# Editing a nanobody against a Rhizobium BON domain protein

The target is a BON domain-containing protein from an unclassified Rhizobium, possibly just one domain of it: MFSSFIQSSKLVGATLVGAAESVSSAIAYGAGMEDAHIEVVEEAGTIFLEGTAPSVSVIEQAGEIARSIVGTHVCNLVRMP

The starting nanobody, numbered sequentially rather than by an antibody scheme: QVQLQESGGGLVQAGSSLRLACAATGSDFESMSMGWYRQAPGKQRGMVAIISGGGSTFYADSVKGRFTISRDNAKNTVYLQMNSLKPEDTATYYCHAREFRPTPGGRIREHYWGQGTQVTVSS

Co-folded model of the target and the binder:
Amino acid sequence: MFSSFIQSSKLVGATLVGAAESVSSAIAYGAGMEDAHIEVVEEAGTIFLEGTAPSVSVIEQAGEIARSIVGTHVCNLVRMP
Amino acid sequence: QVQLQESGGGLVQAGSSLRLACAATGSDFESMSMGWYRQAPGKQRGMVAIISGGGSTFYADSVKGRFTISRDNAKNTVYLQMNSLKPEDTATYYCHAREFRPTPGGRIREHYWGQGTQVTVSS
């Protein structure tokens, strides 16, 4: 009855409450994230990823995880150590 | 200890271009994410553009396609090229730096602000 309704995930205003925690958990459970040290903060409706990761591919994976949850309002500032 | 100095603001006519610069001292510039925020009278300070230490860029929707952020790590300087200026772009523009680095037993996470430079766009 309802599974066909979901075409894409989109977070709007009030649904960003707690979004930083959801993104943080999803990154922490992501495969290959063991050596990443990433903090997630929300500022004025934008999700920021900060910290370090061992490779560009891990940095990009963290960004993909965040975008899958909150859409295009992600600033991925993670860097290599 | 990080100090940020903006320059390049002024009064220009709509449709003109302007380039802001922000020089940073006292920092490991290459590891910092640099950005520009702006504040008009009666409004909250809002993000305009951010450039990460790795060179990735992010823009507010209102400036996409008109503004370009860049950095010159040899000069410890971030730039904002502002094209097709509109009266709505009138604001004080603030340079901003985000420092995040691990330390023994923790990490440093700090934000630094410049004093601001005025941009006024008249019709």
């Amino acid at each position: 009855m309802f599974s066909s309704f979901i075409q894409s995930s989109k977070l709007v205003g009030a649904t960003l409450v707690g979004a930083a925690e959801s993104v943080s958990s999803a990154i922490a459970y992501g495969a290959g994230m063991e050596d990443a040290h990433i903090e997630v903060v929300e500022e004025a409706g934008t999700i920021f990823l900060e910290g370090t990761a061992p490779s560009v591919s891990v940095i990009e994976q963290a960004g993909e995880i965040a975008r899958s949850i909150v859409g295009t309002h992600v600033c991925n500032l993670v860097r290599m150590p | 200890q990080v100090q940020l100095q903006e320059s390049g603001g002024g009064l220009v006519q709509a449709g003109s271009s302007l380039r802001l610069a922000c020089a940073a001292t006292g920092s490991d510039f290459e590891s910092m994410s640099m950005g520009w925020y702006r504040q008009a009278p009666g409004k909250q300070r809002g993000m305009v553009a951010i450039i990460s230490g790795g060179g990735s860029t992010f823009y507010a929707d209102s400036v996409k396609g008109r503004f370009t952020i860049s950095r010159d790590n040899a000069k410890n300087t971030v730039y904002l090229q502002m094209n097709s200026l509109k009266p709505e772009d009138t604001a004080t523009y603030y340079c901003h730096a985000r420092e995040f680095r691990p330390t023994p037993g923790g990490r440093i996470r700090e934000h630094y602000w410049g004093q601001g430079t005025q941009v006024t766009v008249s019709s």

All structures and outcomes here are computed predictions, with no binding measurements behind them.

## Round 1: F58R + R101Y

What happens when the template (the best design so far) takes F58R in CDR2 and R101Y in CDR3?

Result: The pair ranks far lower and is dropped. In the template, binder F58 rests against target C75, N76 and L77, where a strand runs into a loop, while binder R101 only grazes target R79. The variant cannot be placed on the target with confidence. Trading an aromatic ring for a flexible, charged chain may cost useful packing, but the effects of the two edits cannot be separated.

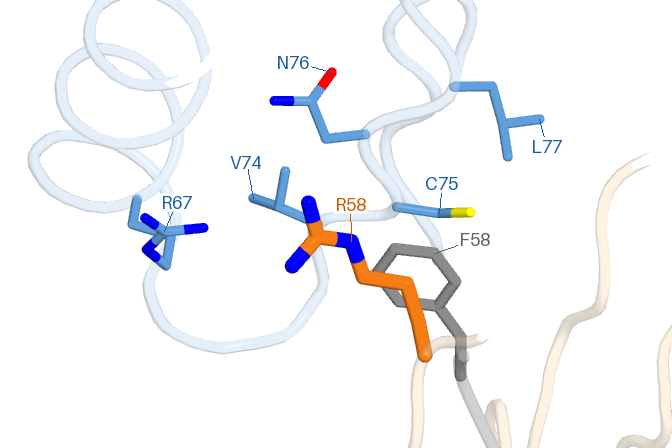
F58R beside target R67, V74, C75, N76 and L77, with the old side chain in gray, the new one in orange and target residues in blue. Dashes in these pictures mark polar contacts in a single prediction; only those that persist from model to model count as bonds in the text.

## Round 2: F58W

How does a larger aromatic ring fare at binder position 58?

Result: F58W comes out far behind in the prediction, so F58 stays. Tryptophan keeps the contact with target C75 but loses those with N76 and L77. In CDR3, binder F100 also loses its backbone hydrogen bond to target R79. The fused rings probably fit this surface poorly and shift the nanobody enough to disturb another loop.

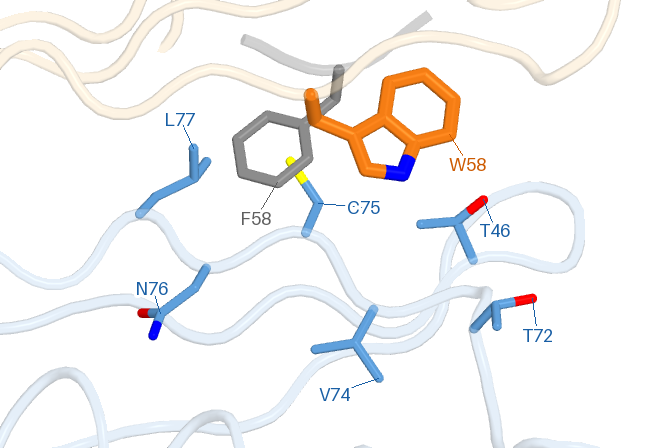
F58W with target T46, T72, V74, C75, N76 and L77.

## Round 3: E99Q + F100L

What follows from editing two neighbouring CDR3 residues with E99Q + F100L?

Result: This design ranks higher and becomes the template. Binder position 99 makes no lasting target contact as either residue. L100 lies against target E39 and E50, as F100 did, but gives up the contact with G51 and the backbone hydrogen bond to R79. Elsewhere, binder R109 gains packing with target V41 and E50, binder I50 reaches target L77, and binder S31 leaves target R79.

The smaller leucine may let CDR3 settle more closely against the strands, and glutamine removes a negative charge from a loop that faces several target glutamates. Either edit could explain the gain.

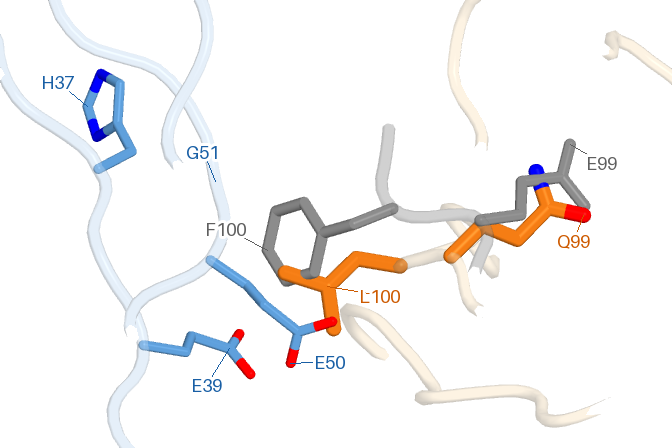
F100L and E99Q with target H37, E39, E50 and G51.

## Round 4: S33A + F58Y

What does S33A in CDR1 do together with F58Y in CDR2?

Result: The pair is predicted to be advantageous, and both edits enter the template. Binder S33 only brushes target L77 in the previous template, whereas A33 sits against it, a natural match of methyl group and leucine. Binder Y58 keeps target C75 and N76, trades L77 for V74, and forms a hydrogen bond to the N76 backbone. Binder I50 loses its contact with target L77.

Tyrosine offers a ring of the original size plus a hydroxyl, which plausibly suits a strand with an available backbone group. Neither edit is tested alone, so the credit is shared.

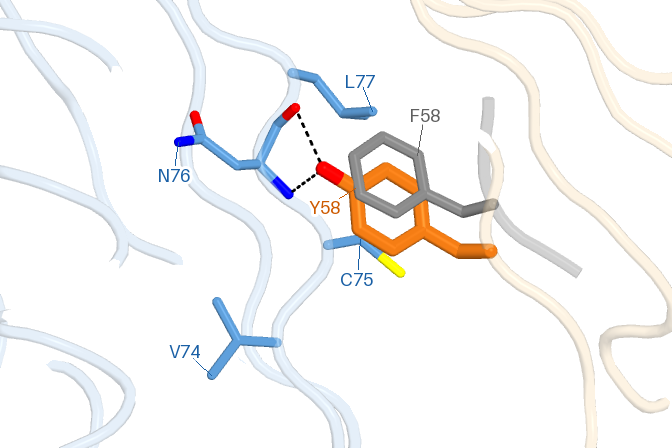
F58Y with target V74, C75, N76 and L77.

## Round 5: G53D + L100A

How does the template respond to G53D in CDR2 and L100A in CDR3?

Result: It ranks far worse with these edits, and neither is kept. No reliable binding arrangement emerges. Binder G53 has no stable target contact, while L100 covers part of target E39 and E50. Alanine would leave much of that surface bare, and aspartate adds charge while restricting a flexible glycine position. Either could be responsible.

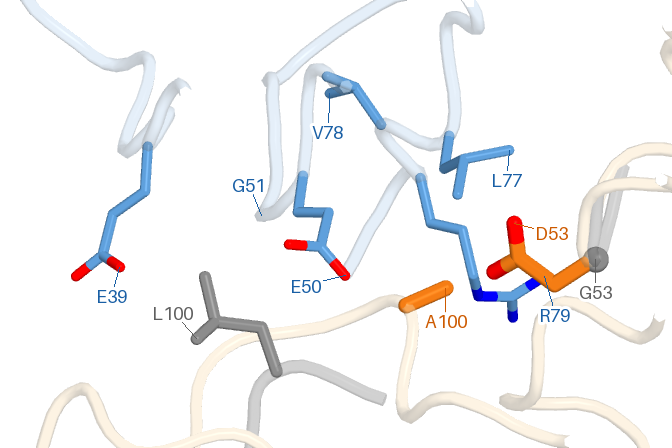
L100A and G53D laid onto the template's pose, with target E39, E50, G51, L77, V78 and R79.

## Round 6: L100D

What is the effect of aspartate at binder position 100?

Result: L100D is predicted to be severely damaging and is set aside. The model no longer finds a dependable position for the nanobody. Aspartate resembles leucine in outline, but it would put a negative charge where leucine meets target E39 and E50. Repulsion and the loss of nonpolar packing are the likely causes.

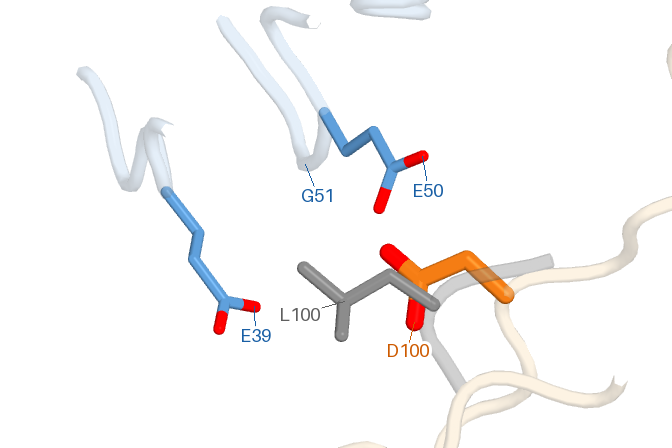
L100D with target E39, E50 and G51.

## Round 7: S31D + T57G

What do S31D in CDR1 and T57G in CDR2 change?

Result: The pair is predicted to be tolerated, ranking about level with the template, which stays as it is. Binder S31 touches target R79 in this template, and D31 does the same, with no salt bridge appearing despite the opposite charges. Binder position 57 stays clear of steady contact. Binder I50 regains target L77, while binder Y58 loses target V74. An acid near an arginine does not guarantee a gain, perhaps because both remain exposed to water.

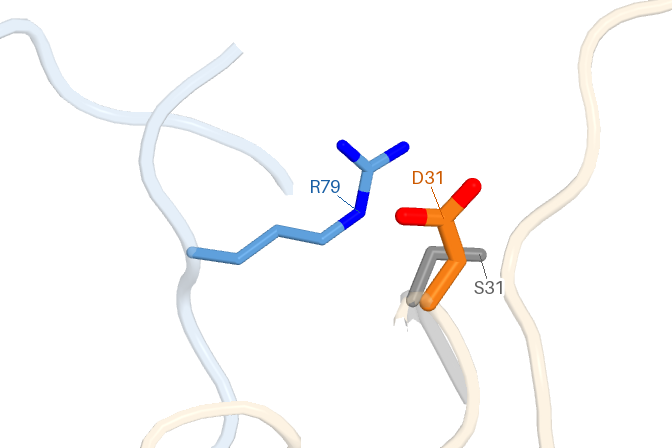
S31D with target R79.

## Round 8: P102V

Does it matter if the CDR3 proline becomes valine?

Result: P102V leaves the ranking essentially unchanged and is not adopted. Neither residue holds a contact with the target. Proline constrains the backbone, but that constraint does not appear to be needed at binder position 102.

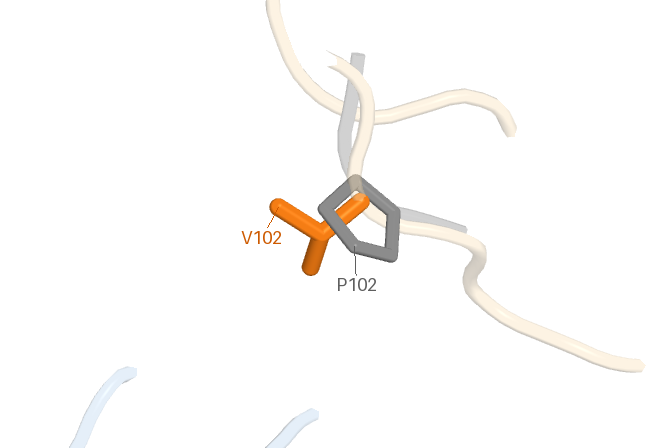
P102V, with no target residue close enough to be drawn.

## Round 9: R98L

What happens with leucine in place of the CDR3 arginine at position 98?

Result: R98L is expected to hurt badly, so R98 remains. In the template, this arginine forms salt bridges with target E43 and E50 and lies against target F48 and L77. With leucine, the placement of the nanobody becomes uncertain. Leucine could offer nonpolar surface but cannot pair with the glutamates, which suggests that this site needs arginine's combination of reach and positive charge.

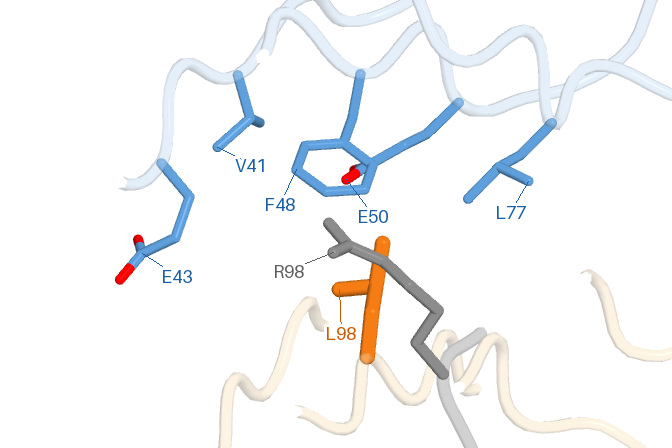
R98L with target V41, E43, F48, E50 and L77.

## Round 10: G54P + Y58T

How do G54P + Y58T, both in CDR2, compare with the template?

Result: They come out behind in the prediction and are not carried forward. Binder P54 reaches target R79, where glycine had no steady contact, and binder I50 picks up target C75 and L77. However, binder T58 retains only target C75, losing V74, N76 and the backbone hydrogen bond. Threonine has a hydroxyl but is probably too short to stand in for tyrosine. Proline may also strain the loop.

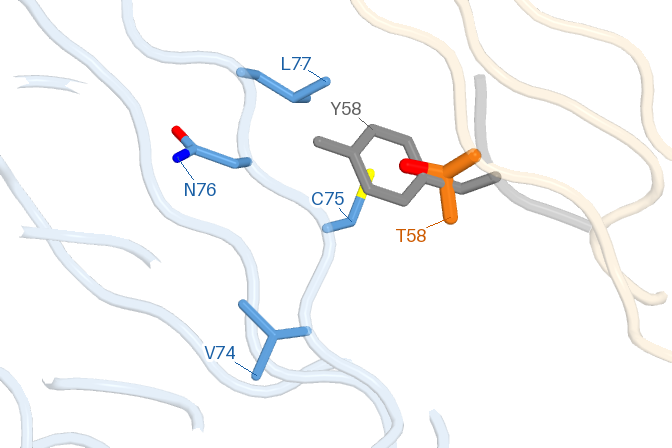
Y58T with target V74, C75, N76 and L77.

## Round 11: E30D + S52T

What comes of two conservative edits, E30D in CDR1 and S52T in CDR2?

Result: The variant ranks lower, and the template stands. Binder position 30 has no regular target partner before or after, and binder T52 meets target L77 just as serine does. The only lost contact is the packing of binder R109 against target E50. Threonine's extra methyl might nudge the nanobody, but the contacts do not clearly explain the drop.

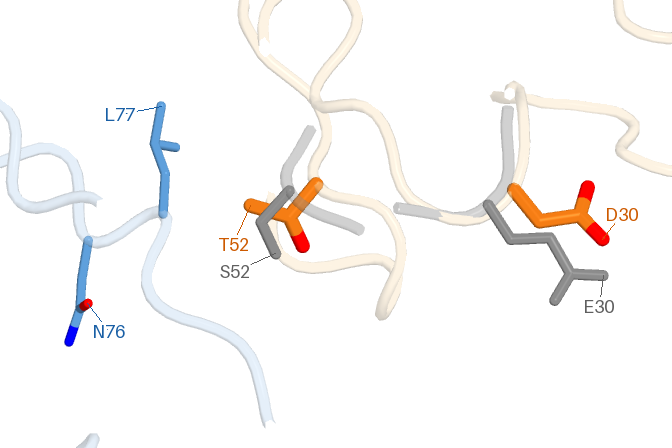
S52T and E30D with target N76 and L77.

## Round 12: R98N + L100R

What if CDR3 carries its arginine at position 100 and an asparagine at 98?

Result: R98N + L100R ranks far worse and is discarded. The variant has no trustworthy docked arrangement. Asparagine is too short and neutral to reproduce the salt bridges from binder R98 to target E43 and E50. An arginine at 100 might in principle pair with target E39 or E50, but it does not rescue this design. Given round 9, losing R98 could be enough, so this says little about L100R alone.

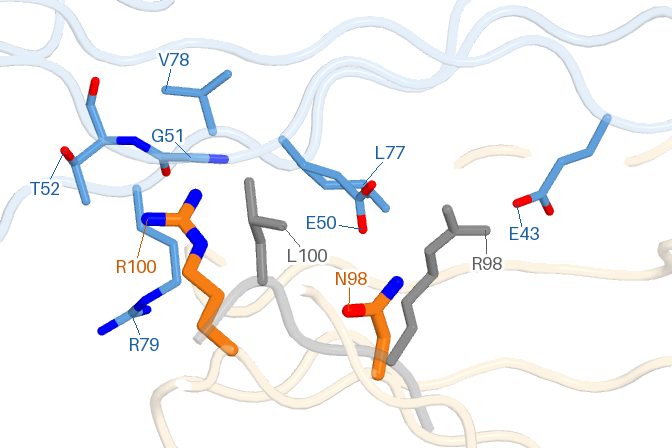
R98N and L100R laid onto the template's pose, with target E43, E50, G51, T52, L77, V78 and R79.

## Round 13: L100Y

How does tyrosine do at binder position 100?

Result: L100Y falls far behind in the prediction, and leucine is retained. Tyrosine keeps the packing with target E39 and E50, adds G51 and forms a hydrogen bond to E39. Meanwhile, binder S52 loses target L77. The local contacts look richer and do not explain so large a drop. Since phenylalanine works here in the starting design, the hydroxyl may be pulling the nanobody into a poorer fit.

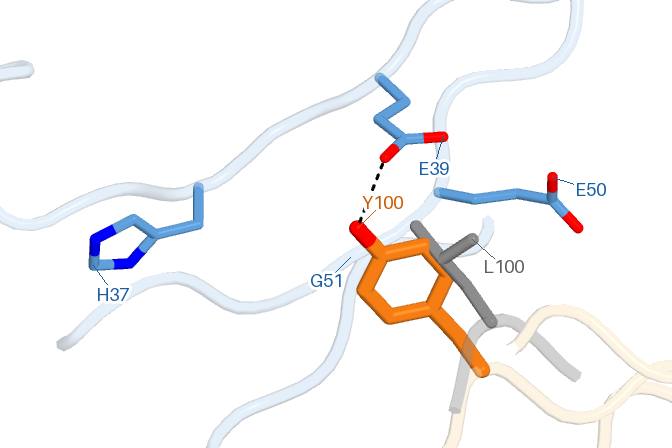
L100Y with target H37, E39, E50 and G51.

## Round 14: Y58R + R107Y

What does exchanging residue types between CDR2 and CDR3, with Y58R + R107Y, do?

Result: The exchange ranks worse and is left out. Binder R58 touches target C75 and hydrogen-bonds to the backbone of T72 and V74, but loses tyrosine's packing with V74 and N76 and its bond to N76. Binder Y107 still lies against target E39 without arginine's salt bridge, and binder R109 loses its salt bridge to E39 too.

New contacts, from binder I50 to target C75 and L77 and a hydrogen bond from binder H111 to target E43, do not make up the difference. The missing ring and the unpaired glutamate are both plausible costs.

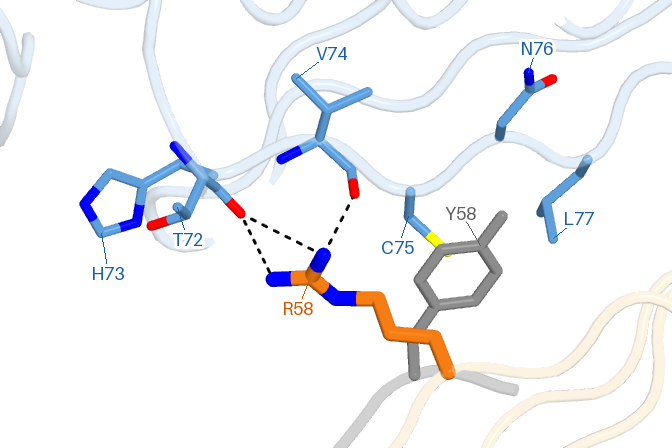
Y58R with target T72, H73, V74, C75, N76 and L77.

## Round 15: A33L

What is the effect of a larger nonpolar side chain at CDR1 position 33?

Result: A33L is predicted to do serious damage, so alanine stays. Binder A33 sits directly against target L77, and with leucine the complex cannot be modelled confidently. Serine and alanine both fit here, so the likely problem is a lack of room.

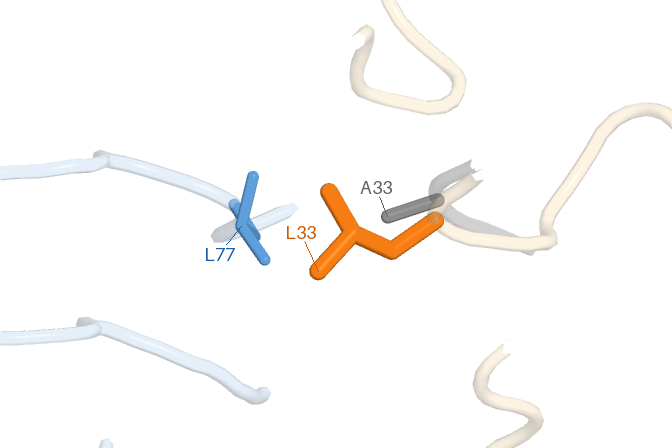
A33L laid onto the template's pose, with target L77.

## Round 16: G54L

What happens when the CDR2 glycine at position 54 becomes leucine?

Result: G54L comes out ahead in the prediction and joins the template. Glycine makes no steady contact, while leucine lightly brushes target I59 in a helix and V78 and R79 in a loop. It may cover a little nonpolar surface at the rim of the interface, although such faint contacts explain the gain only in part.

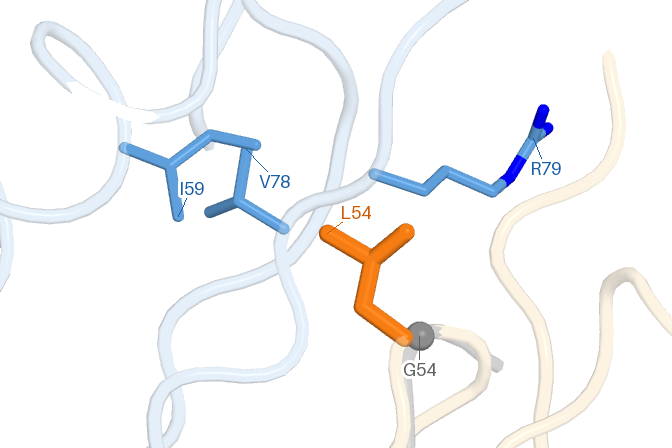
G54L with target I59, V78 and R79.

## The best design

The best design overall carries S33A + G54L + F58Y + E99Q + F100L. It ranks far higher than the starting nanobody, and its interface is predicted with confidence.

Its sequence: QVQLQESGGGLVQAGSSLRLACAATGSDFESMAMGWYRQAPGKQRGMVAIISGLGSTYYADSVKGRFTISRDNAKNTVYLQMNSLKPEDTATYYCHARQLRPTPGGRIREHYWGQGTQVTVSS

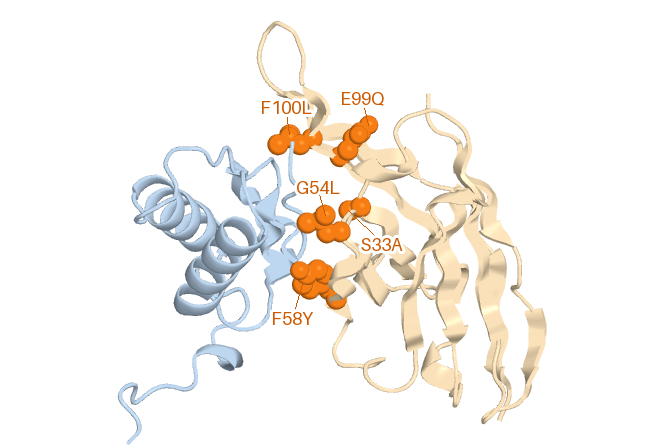
The whole final complex, with the target in pale blue, the binder in pale orange and the side chains that differ from the start as orange spheres.

## What this target wants from a binder

The predictions favor positive charge facing the target's acidic strands. Binder R98 bridges target E43 and E50 while resting against F48 and L77, and both designs that replace it rank far lower. Binder R109 pairs with target E39 and E50 and lies against V41, though it is never edited. Binder R107 ends up hydrogen-bonded to the backbone of target H37.

Between these charges, binder position 100 is predicted to do best with a medium-sized nonpolar residue. In the final model, leucine covers target E39 and E50, and its backbone bonds to R79. Aspartate and tyrosine are each expected to hurt badly, while alanine and arginine rank poorly in combinations that leave their own effects uncertain.

Along target V74 to N76, the predictions favor a single aromatic ring at binder position 58, with tyrosine adding a backbone hydrogen bond. Tryptophan is one to avoid, and the designs with arginine or threonine there also rank lower.

Around target L77, small side chains such as binder A33 and S52 are favored, and leucine at 33 is strongly disfavored. Binder I50 against target F48 and binder S31 against target R79 complete the interface. Extra nonpolar bulk is predicted to help at the rim, where binder L54 approaches target I59, V78 and R79.